A binding site rich in arginine and lysine poses a particular chemical problem. Its charged groups are well solvated, so a partner must compensate for any water it displaces while also fitting the aromatic and aliphatic side chains between them. Such a site, spread over helices, strands and loops, was offered by a bacterial DUF6431 domain-containing protein to a helical minibinder of 68 residues.

Target sequence: MIIIAKYKLIPDETDQNKLRVKSEEKSICPICLNEVLKVISSRNRRALNSKGENLIIVIRRLRCSACKKIHHELPDILVPYKRYLSSCIEAVVEGQGDGIPCENSSIYRFKRWFKVMAAHIKGSLASIAARKNSIIETGGETTLKAITLYVGERPGWLARAVRIVVNTNNWVHTRFAFMTC

Starting binder: QKSLLEQVKEFMDDDDEEELLSLVMKSENDESYEEEAKEAILSFMPFVSPDELEEIFEEMKEEAKAKQ

Here is the predicted structure of the unmutated complex.
């Protein structure tokens, strides 16, 4: 999985809710850091926006020429395998889900998912910061507040946090990084 | 006592389950979809061991066969 932050969304001529991602940055294999990735196919990703519209985001599938692993190249408006824009999930976890046109069961699932995931995100961000000698004191803060201290408090903090964790290969190999606290 | 697959499904709606099932069905003919299905599972519940992930994936394969 790779998340890009510089891109354009190009609407399909026949469907304004179908958007192709045109990358404006170089994707790097998060596993081996190889810079030669081959586009092998595309995938459609559904994502609900804040207006309740289902977008179809056309993403690239990239194969690393070195390790041969296949990566989805996601725009940072998406969270891996979530069918809602990152901004919608961010609003829900901040307790502002009432303005999001989704079922209450989906709101409950996102809050529950984030409770599990937030400790892992915080731990990954702290580990990355420690390697850069940029340790931030987060004692006494909520896990959500602690995350925003690492990535900034302004809107889009979830997208910034997820991108760092994904692009450092910490998203799918983190079972032993989460500890019950 | 919930199975591991049932625990993963607590984080999914019907459309999420349908999408995961589609990836698992495609994996029968293309191993790259097996890795995508496992990535999807980990994106819902990232706190499983490699052996637990294989168990969840095998349970999904059995579910896909039952629906064909």
């Amino acid at each position: 999985m790779i998340i890009i932050a510089k891109y354009k969304l190009i609407p399909d001529e026949t469907d304004q809710n179908k958007l192709r991602v045109k990358s404006e940055e170089k994707s790097i294999c998060p596993i081996c850091l190889n810079e030669v990735l081959k586009v092998i196919s595309s995938r459609n990703r559904r994502a609900l926006n804040s207006k309740g519209e289902n977008l179809i985001i056309v993403i690239r599938r990239l194969r690393c020429s070195a390790c041969k692993k296949i990566h989805h190249e996601l725009p940072d408006i998406l969270v891996p395998y979530k069918r809602y824009l990152s901004s919608c999930i961010e609003a829900v976890v901040e307790g502002q889900g009432d303005g999001i046109p989704c079922e209450n069961s989906s709101i409950y699932r996102f809050k529950r998912w984030f409770k599990v995931m937030a400790a892992h995100i915080k731990g990954s961000l702290a580990s990355i910061a420690a390697r850069k000698n940029s340790i931030i004191e987060t004692g006494g803060e909520t896990t959500l507040k602690a995350i925003t201290l690492y990535v900034g408090e302004r809107p889009g903090w979830l997208a910034r946090a997820v991108r760092i964790v994904v692009n450092t290969n910490n998203w799918v190999h983190t079972r032993f990084a989460f500890m019950t606290c | 006592q919930k199975s591991l697959l049932e625990q993963v499904k607590e984080f999914m709606d019907d459309d999420d389950e349908e999408e995961l099932l589609s990836l698992v069905m495609k994996s029968e003919n293309d191993e790259s979809y097996e890795e995508e299905a496992k990535e999807a599972i980990l994106s819902f519940m990232p706190f499983v061991s490699p052996d637990e992930l294989e168990e969840i994936f095998e349970e999904m394969k059995e579910e896909a066969k039952a629906k064909q």

The effects on binding were evaluated by computer, and all structures and outcomes were predictions, not measurements. Each mutant was compared with the template, the best design up to that point, which was at first the starting binder. Mutated positions always refer to the binder.

## Positions 12 and 43

Changing M to E at position 12 and S to M at position 43 made computed binding go down sharply. Loop residue M12 had only grazed target R109, whereas S43, in helix 3, had rested against target Y81 and made a backbone hydrogen bond with W113. Methionine may have been too large for that space, but the mutant had no reliable pose in which to check.

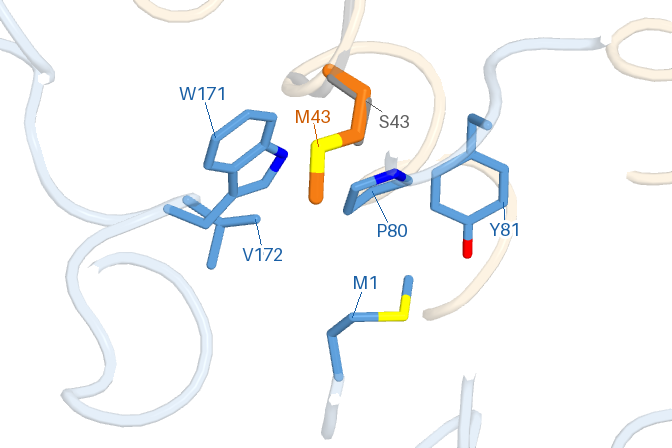
S to M at position 43, overlaid on the template's pose near target Y81, W171 and V172, with the old side chain gray, the new one orange and target residues blue. Throughout, dashed lines are the polar contacts of just the one model drawn; only those that persist from model to model count as bonds in the text.

## Positions 35, 39 and 47

The combination of E to I at position 35, E to W at position 39 and F to L at position 47 was a poorer predicted binder. In helix 3, E35 had formed a salt bridge with target K69 and E39 a hydrogen bond with Y81, while loop residue F47 had lain against target V116 and H120. Losing the carboxylates could have been costly, although no dependable pose emerged.

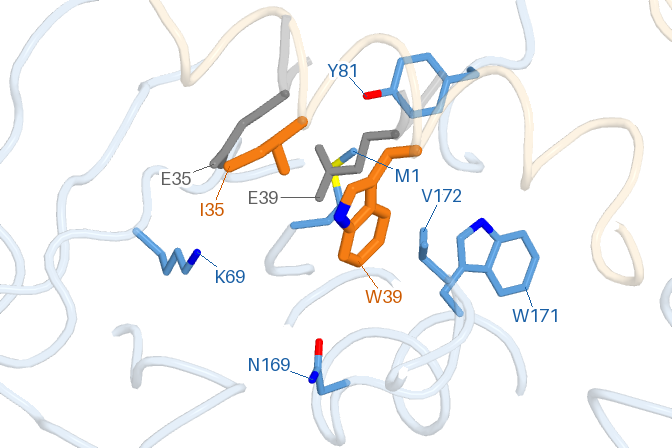
E to W at position 39 and E to I at position 35, with target M1, K69 and Y81.

## Positions 23, 39 and 43

Predicted affinity fell with L to T at position 23, E to I at position 39 and S to A at position 43. Residue 23, in helix 2, lost its marginal contact with target R43. A43 still touched target Y81, but I39 replaced neither the packing nor the hydrogen bond of the glutamate, a plausible source of the decline.

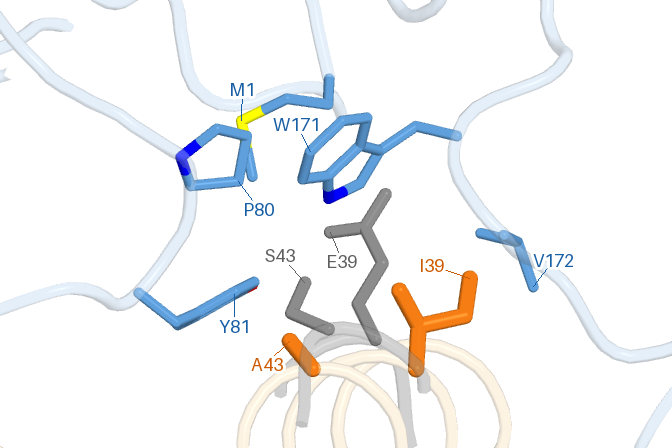
S to A at position 43 and E to I at position 39, with target M1, Y81 and W171.

## Positions 10 and 36

E to Q at position 10, together with E to I at position 36, was computed to be unfavorable. E10, in helix 1, had made little contact, but E36, in helix 3, had paired with target R43 and R61 and hydrogen-bonded to H72. Isoleucine offered only packing, against target R61, I70 and H72, and the binder adopted a different pose. The carboxylate may have helped to orient it.

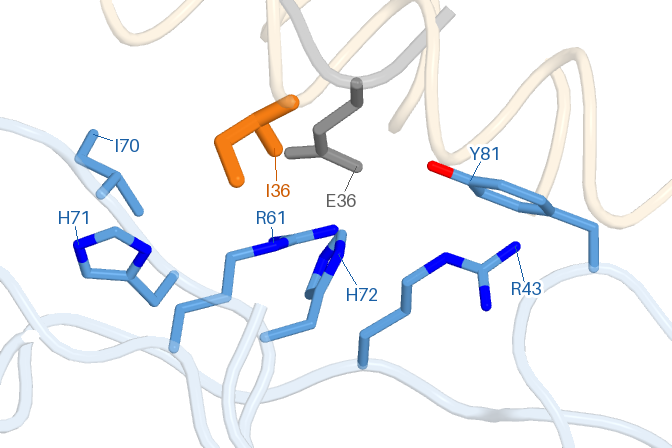
E to I at position 36, with target R43, R61, I70 and H72.

## Positions 22 and 23

With S to E at position 22 and L to I at position 23, computed binding went up, and this mutant became the template. The local contacts in helix 2 explained little: E22 had no stable partner, and I23, like the leucine, only brushed target R43. Farther away, binder F47 gained a backbone hydrogen bond with target R175. Added negative charge may have suited the basic surface.

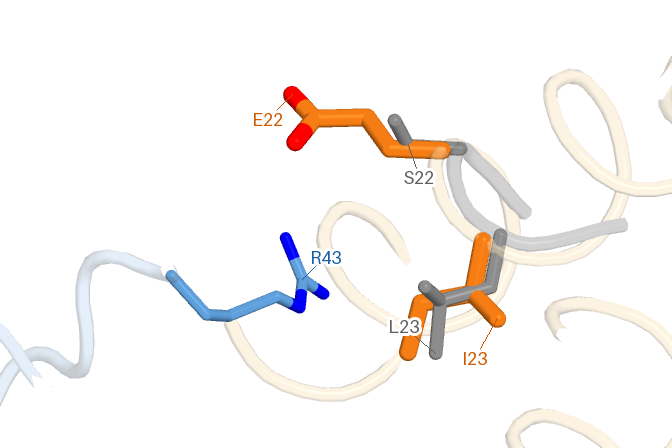
L to I at position 23 and S to E at position 22, with target R43.

## Positions 2, 26 and 47

Introducing K to L at position 2, K to E at position 26 and F to H at position 47 was predicted to weaken binding. Residue 2 stayed out of contact, and E26, in helix 2, scarcely reached target R43. F47 had engaged target V116, H120 and R175, whereas the smaller, more polar histidine only skimmed V116, suggesting poorer nonpolar coverage. Binder D13, D15 and D16 also lost their salt bridges to target R83, although E19 gained one.

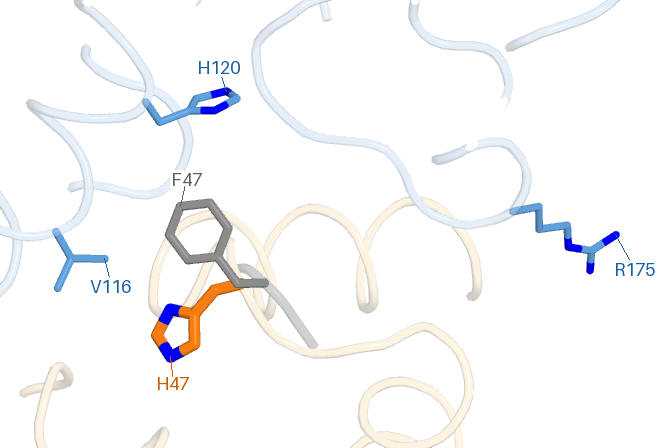
F to H at position 47, with target V116, H120 and R175.

## Positions 26 and 51

The mutant carrying K to E at position 26 and D to S at position 51 was a poorer predicted binder. Unlike the lysine, E26 formed a salt bridge with target R43, but binder D15 lost its bridge to target R46. Residue 51, in helix 4, had no lasting contact in either form. A new ion pair thus did not guarantee a net gain.

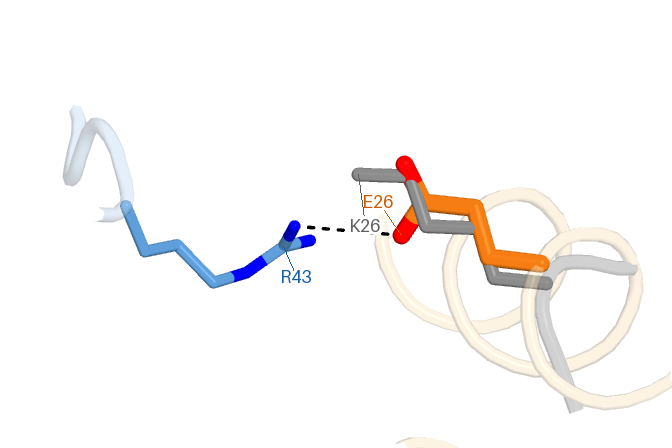
K to E at position 26, with target R43.

## Positions 13 and 16

Computed binding went down on changing D to Q at position 13 and D to W at position 16. Both aspartates, in the first loop and helix 2, had paired with target R83. Q13 instead leaned on target F110, while W16 lay against Y81 and R83 and hydrogen-bonded to the Y81 backbone. These contacts apparently did not repay the lost charges, even with binder E19 now bridging to target R83.

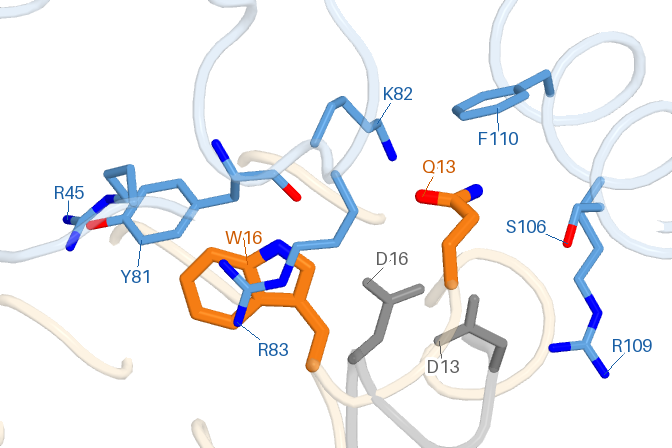
D to Q at position 13 and D to W at position 16, with target Y81, R83 and F110.

## Positions 17, 20 and 26

E to Y at position 17, L to V at position 20 and K to E at position 26 together were predicted to strengthen binding, and all were carried into the next template. Of these helix 2 residues, only E26 engaged the target steadily, through a salt bridge with R43. Binder E19 also paired with target R46, while other salt bridges were lost. E26 had appeared in two unfavorable mutants, so it could not take sole credit.

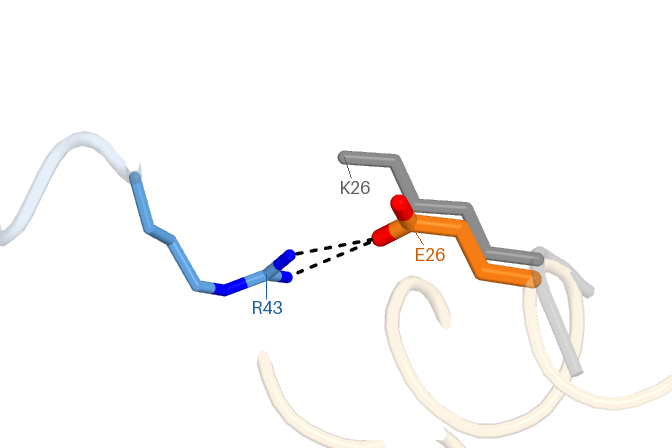
K to E at position 26, with target R43.

## Positions 19 and 43

Predicted affinity fell steeply with E to Y at position 19 and S to E at position 43. E19, in helix 2, had paired with target R46 and lain along R83. S43 had sat against target Y81, with hydrogen bonds to W113 and W171. Removing a charge from among arginines and crowding one in among aromatic rings could each have hurt, but the pose was too uncertain to tell.

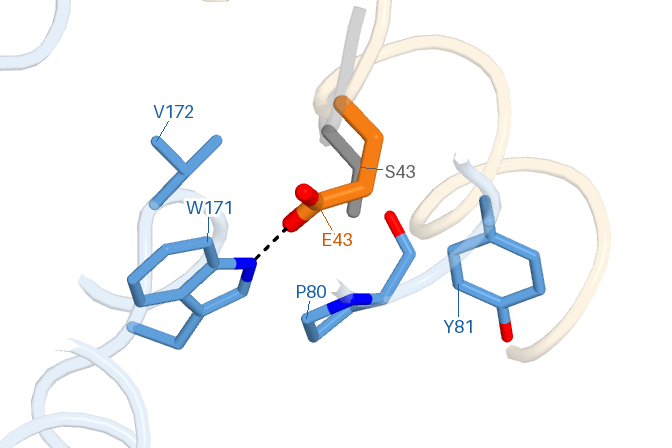
S to E at position 43, with target P80, Y81, W171 and V172.

## Positions 44 and 48

F to M at position 44 with V to L at position 48 gave a better predicted binder, which became the template. M44, in helix 3, touched target Y81 and K82 as the phenylalanine had, and loop residue 48 stayed off the interface. The differences lay elsewhere: binder D13, D15 and D16 gave up their salt bridges to target R83, D13 engaged target S106 and F110, and E10 gained a backbone hydrogen bond with target R109. Any benefit was probably indirect.

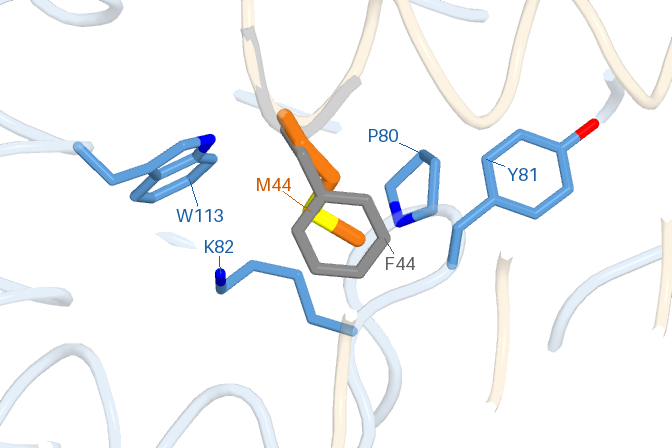
F to M at position 44, with target Y81, K82 and W113.

## Positions 44 and 57

M to F at position 44 and F to Y at position 57 left computed binding essentially unchanged, and the template was kept. The restored phenylalanine added target W113 to its contacts with Y81 and K82, while residue 57, in helix 4, made no steady contact. Position 44 seemed to accept either hydrophobic side chain, which argued against methionine alone having caused the preceding gain.

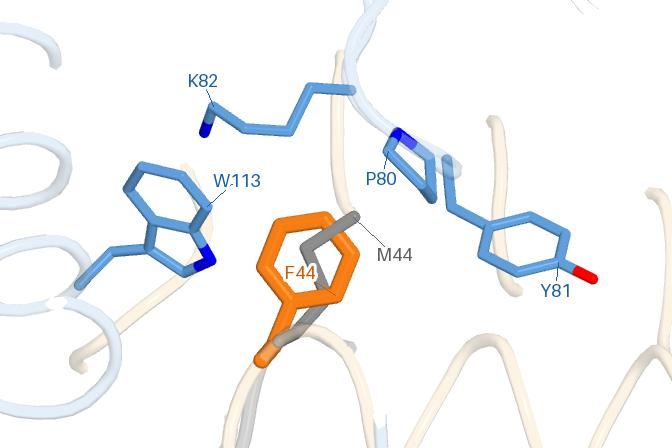
M to F at position 44, with target Y81, K82 and W113.

## Positions 39, 42 and 50

The set of E to M at position 39, L to F at position 42 and P to L at position 50 was computed to be strongly unfavorable. M39 left target Y81 for V172 and F176, forfeiting the hydrogen bond. F42, in helix 3, kept target V172 and H173 but lost T174. In helix 4, L50 met target R175 where proline had fitted against T174 and F176. The bulkier residues may have spoiled the fit to this target loop.

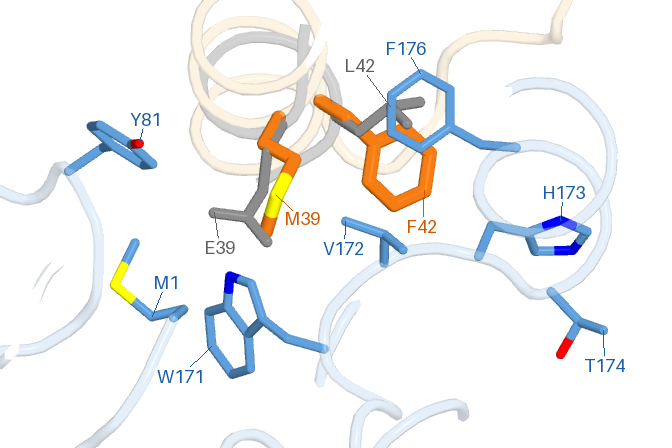
L to F at position 42 and E to M at position 39, with target Y81, V172, H173, T174 and F176.

## Positions 33, 49 and 52

Y to E at position 33, S to Y at position 49 and E to D at position 52 made predicted affinity fall markedly. Y33, in helix 3, had covered target R61 and I70. E33 paired with R61 and hydrogen-bonded to H72 but left I70, and binder E26 and E36 lost their own bridges to R61. The acids may have competed for one arginine. Loop residue Y49 hardly touched target R175, and residue 52, in helix 4, remained out of contact.

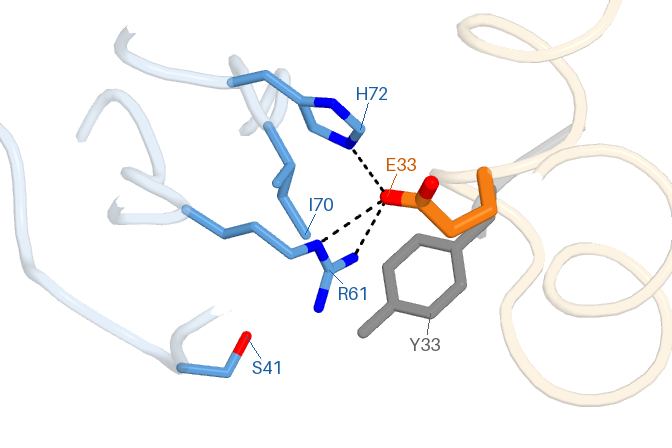
Y to E at position 33, with target R61, I70 and H72.

## Positions 13 and 23

Changing D to A at position 13 and I to V at position 23 produced a much poorer predicted binder. In the template, D13 hydrogen-bonded to target S106 and touched F110, and I23 packed against target R43 and Y81. Shortening both side chains presumably weakened these contacts, although the mutant could not be placed with confidence.

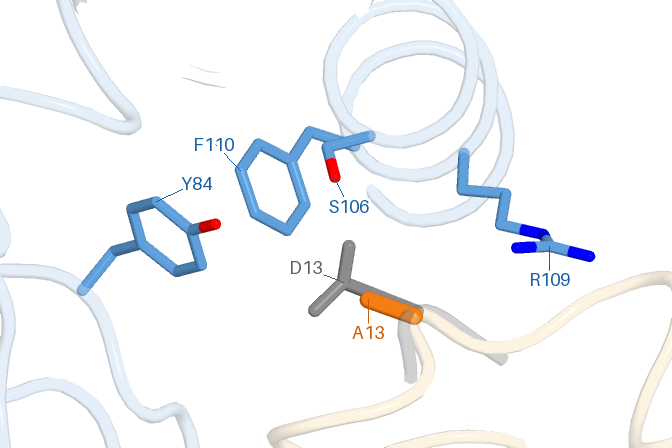
D to A at position 13, overlaid on the template's pose near target S106, R109 and F110.

## Positions 40 and 53

Computed binding went down greatly with A to Y at position 40 and L to A at position 53. Residue 40, in helix 3, touched target Y81 in both forms, while residue 53, in helix 4, lost a faint contact with target T174. Binder K9 and E10 lost their backbone hydrogen bonds with target R109, and D13, D15 and D16 returned to R83. The large ring may have displaced the binder, or the shorter residue 53 may have loosened its fold.

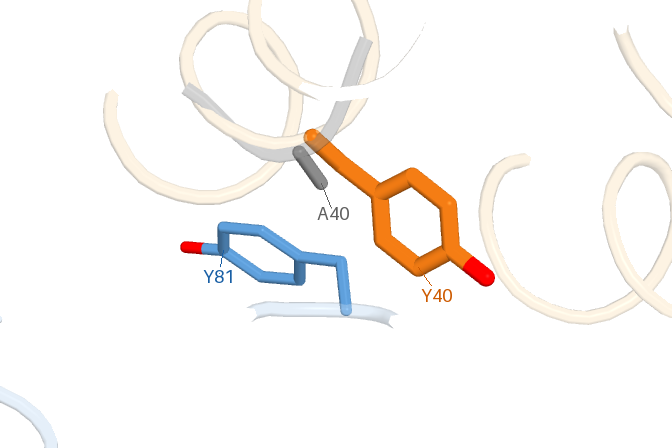
A to Y at position 40, with target Y81.

## Positions 11, 14 and 36

F to W at position 11, D to F at position 14 and E to W at position 36 were jointly predicted to weaken binding. W11, in helix 1, kept target R112 and V116 but lost W113. F14, in helix 2, gave up the aspartate's salt bridge with target R109. W36 lay against target M1, H72 and Y81, without the polar bonds to R61 and H72. As with isoleucine there, packing seemed a poor substitute for the carboxylate.

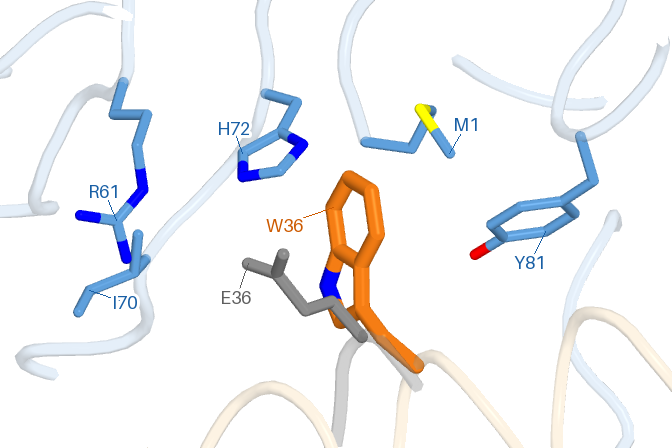
E to W at position 36, with target M1, R61, H72 and Y81.

## Positions 22 and 50

Predicted affinity fell with E to Q at position 22 and P to A at position 50. By this stage E22 formed salt bridges with target R43 and R83, and the similarly sized but neutral glutamine held neither. A50 kept only a trace of proline's packing against target T174 and none against F176. Either loss could have accounted for the result.

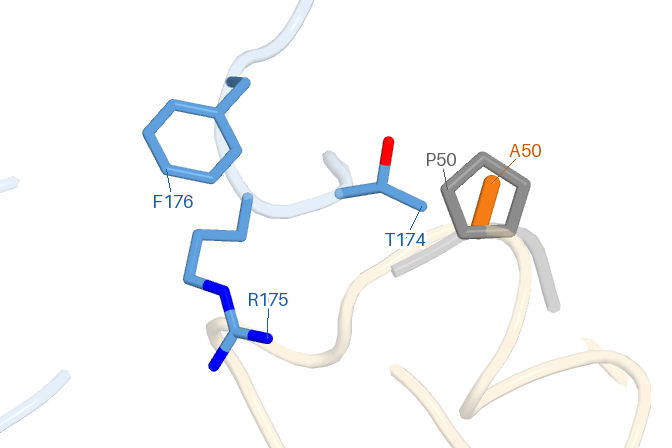
P to A at position 50, with target T174, R175 and F176.

## The resulting design

The best design was the template established by the mutations at positions 44 and 48. It differed from the start by Y17, V20, E22, I23, E26, M44 and L48, and was a far better predicted binder with a confidently modelled interface.

Final binder: QKSLLEQVKEFMDDDDYEEVLEIVMESENDESYEEEAKEAILSMMPFLSPDELEEIFEEMKEEAKAKQ

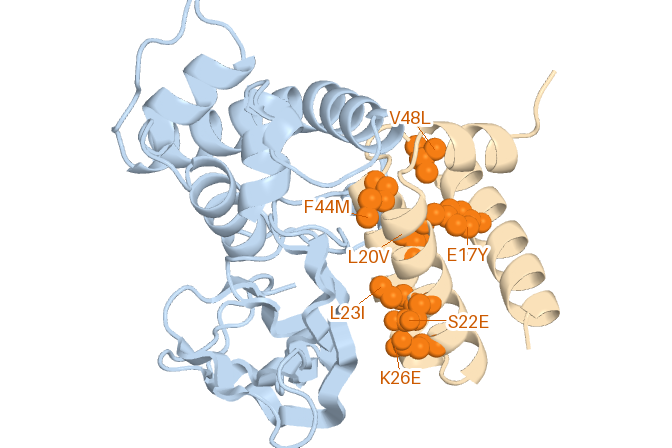
The final complex, with the target pale blue, the binder pale orange and side chains that differ from the start as orange spheres.

## What the predictions favored

The predictions favored carboxylates distributed across the target's basic surface. Binder E19, E22 and E26 engaged the cluster of target R43, R45, R61 and R83. Binder D14, D16 and E35 paired with target R109, K82 and K69, respectively. Hydrogen-bonding acids were also preferred: D13 at target S106, E36 at H72 and R61, and E39 at Y81.

Between the charges, the predictions favored a close fit. Around target Y81 this meant small residues at binder positions 40 and 43, isoleucine at 23, and methionine or phenylalanine at 44. Aromatic F11 and F47 covered the target helix bearing W113 and V116, Y33 covered target R61 and I70, and L42 and P50 fitted the target loop from V172 to F176.

The changes to avoid were replacing interface acids with neutral or hydrophobic residues, enlarging positions 40, 42 or 43, replacing P50, and trading Y33 for another acid near target R61. Because every mutant combined several mutations, these preferences remained inferences about each position's share of the predicted binding.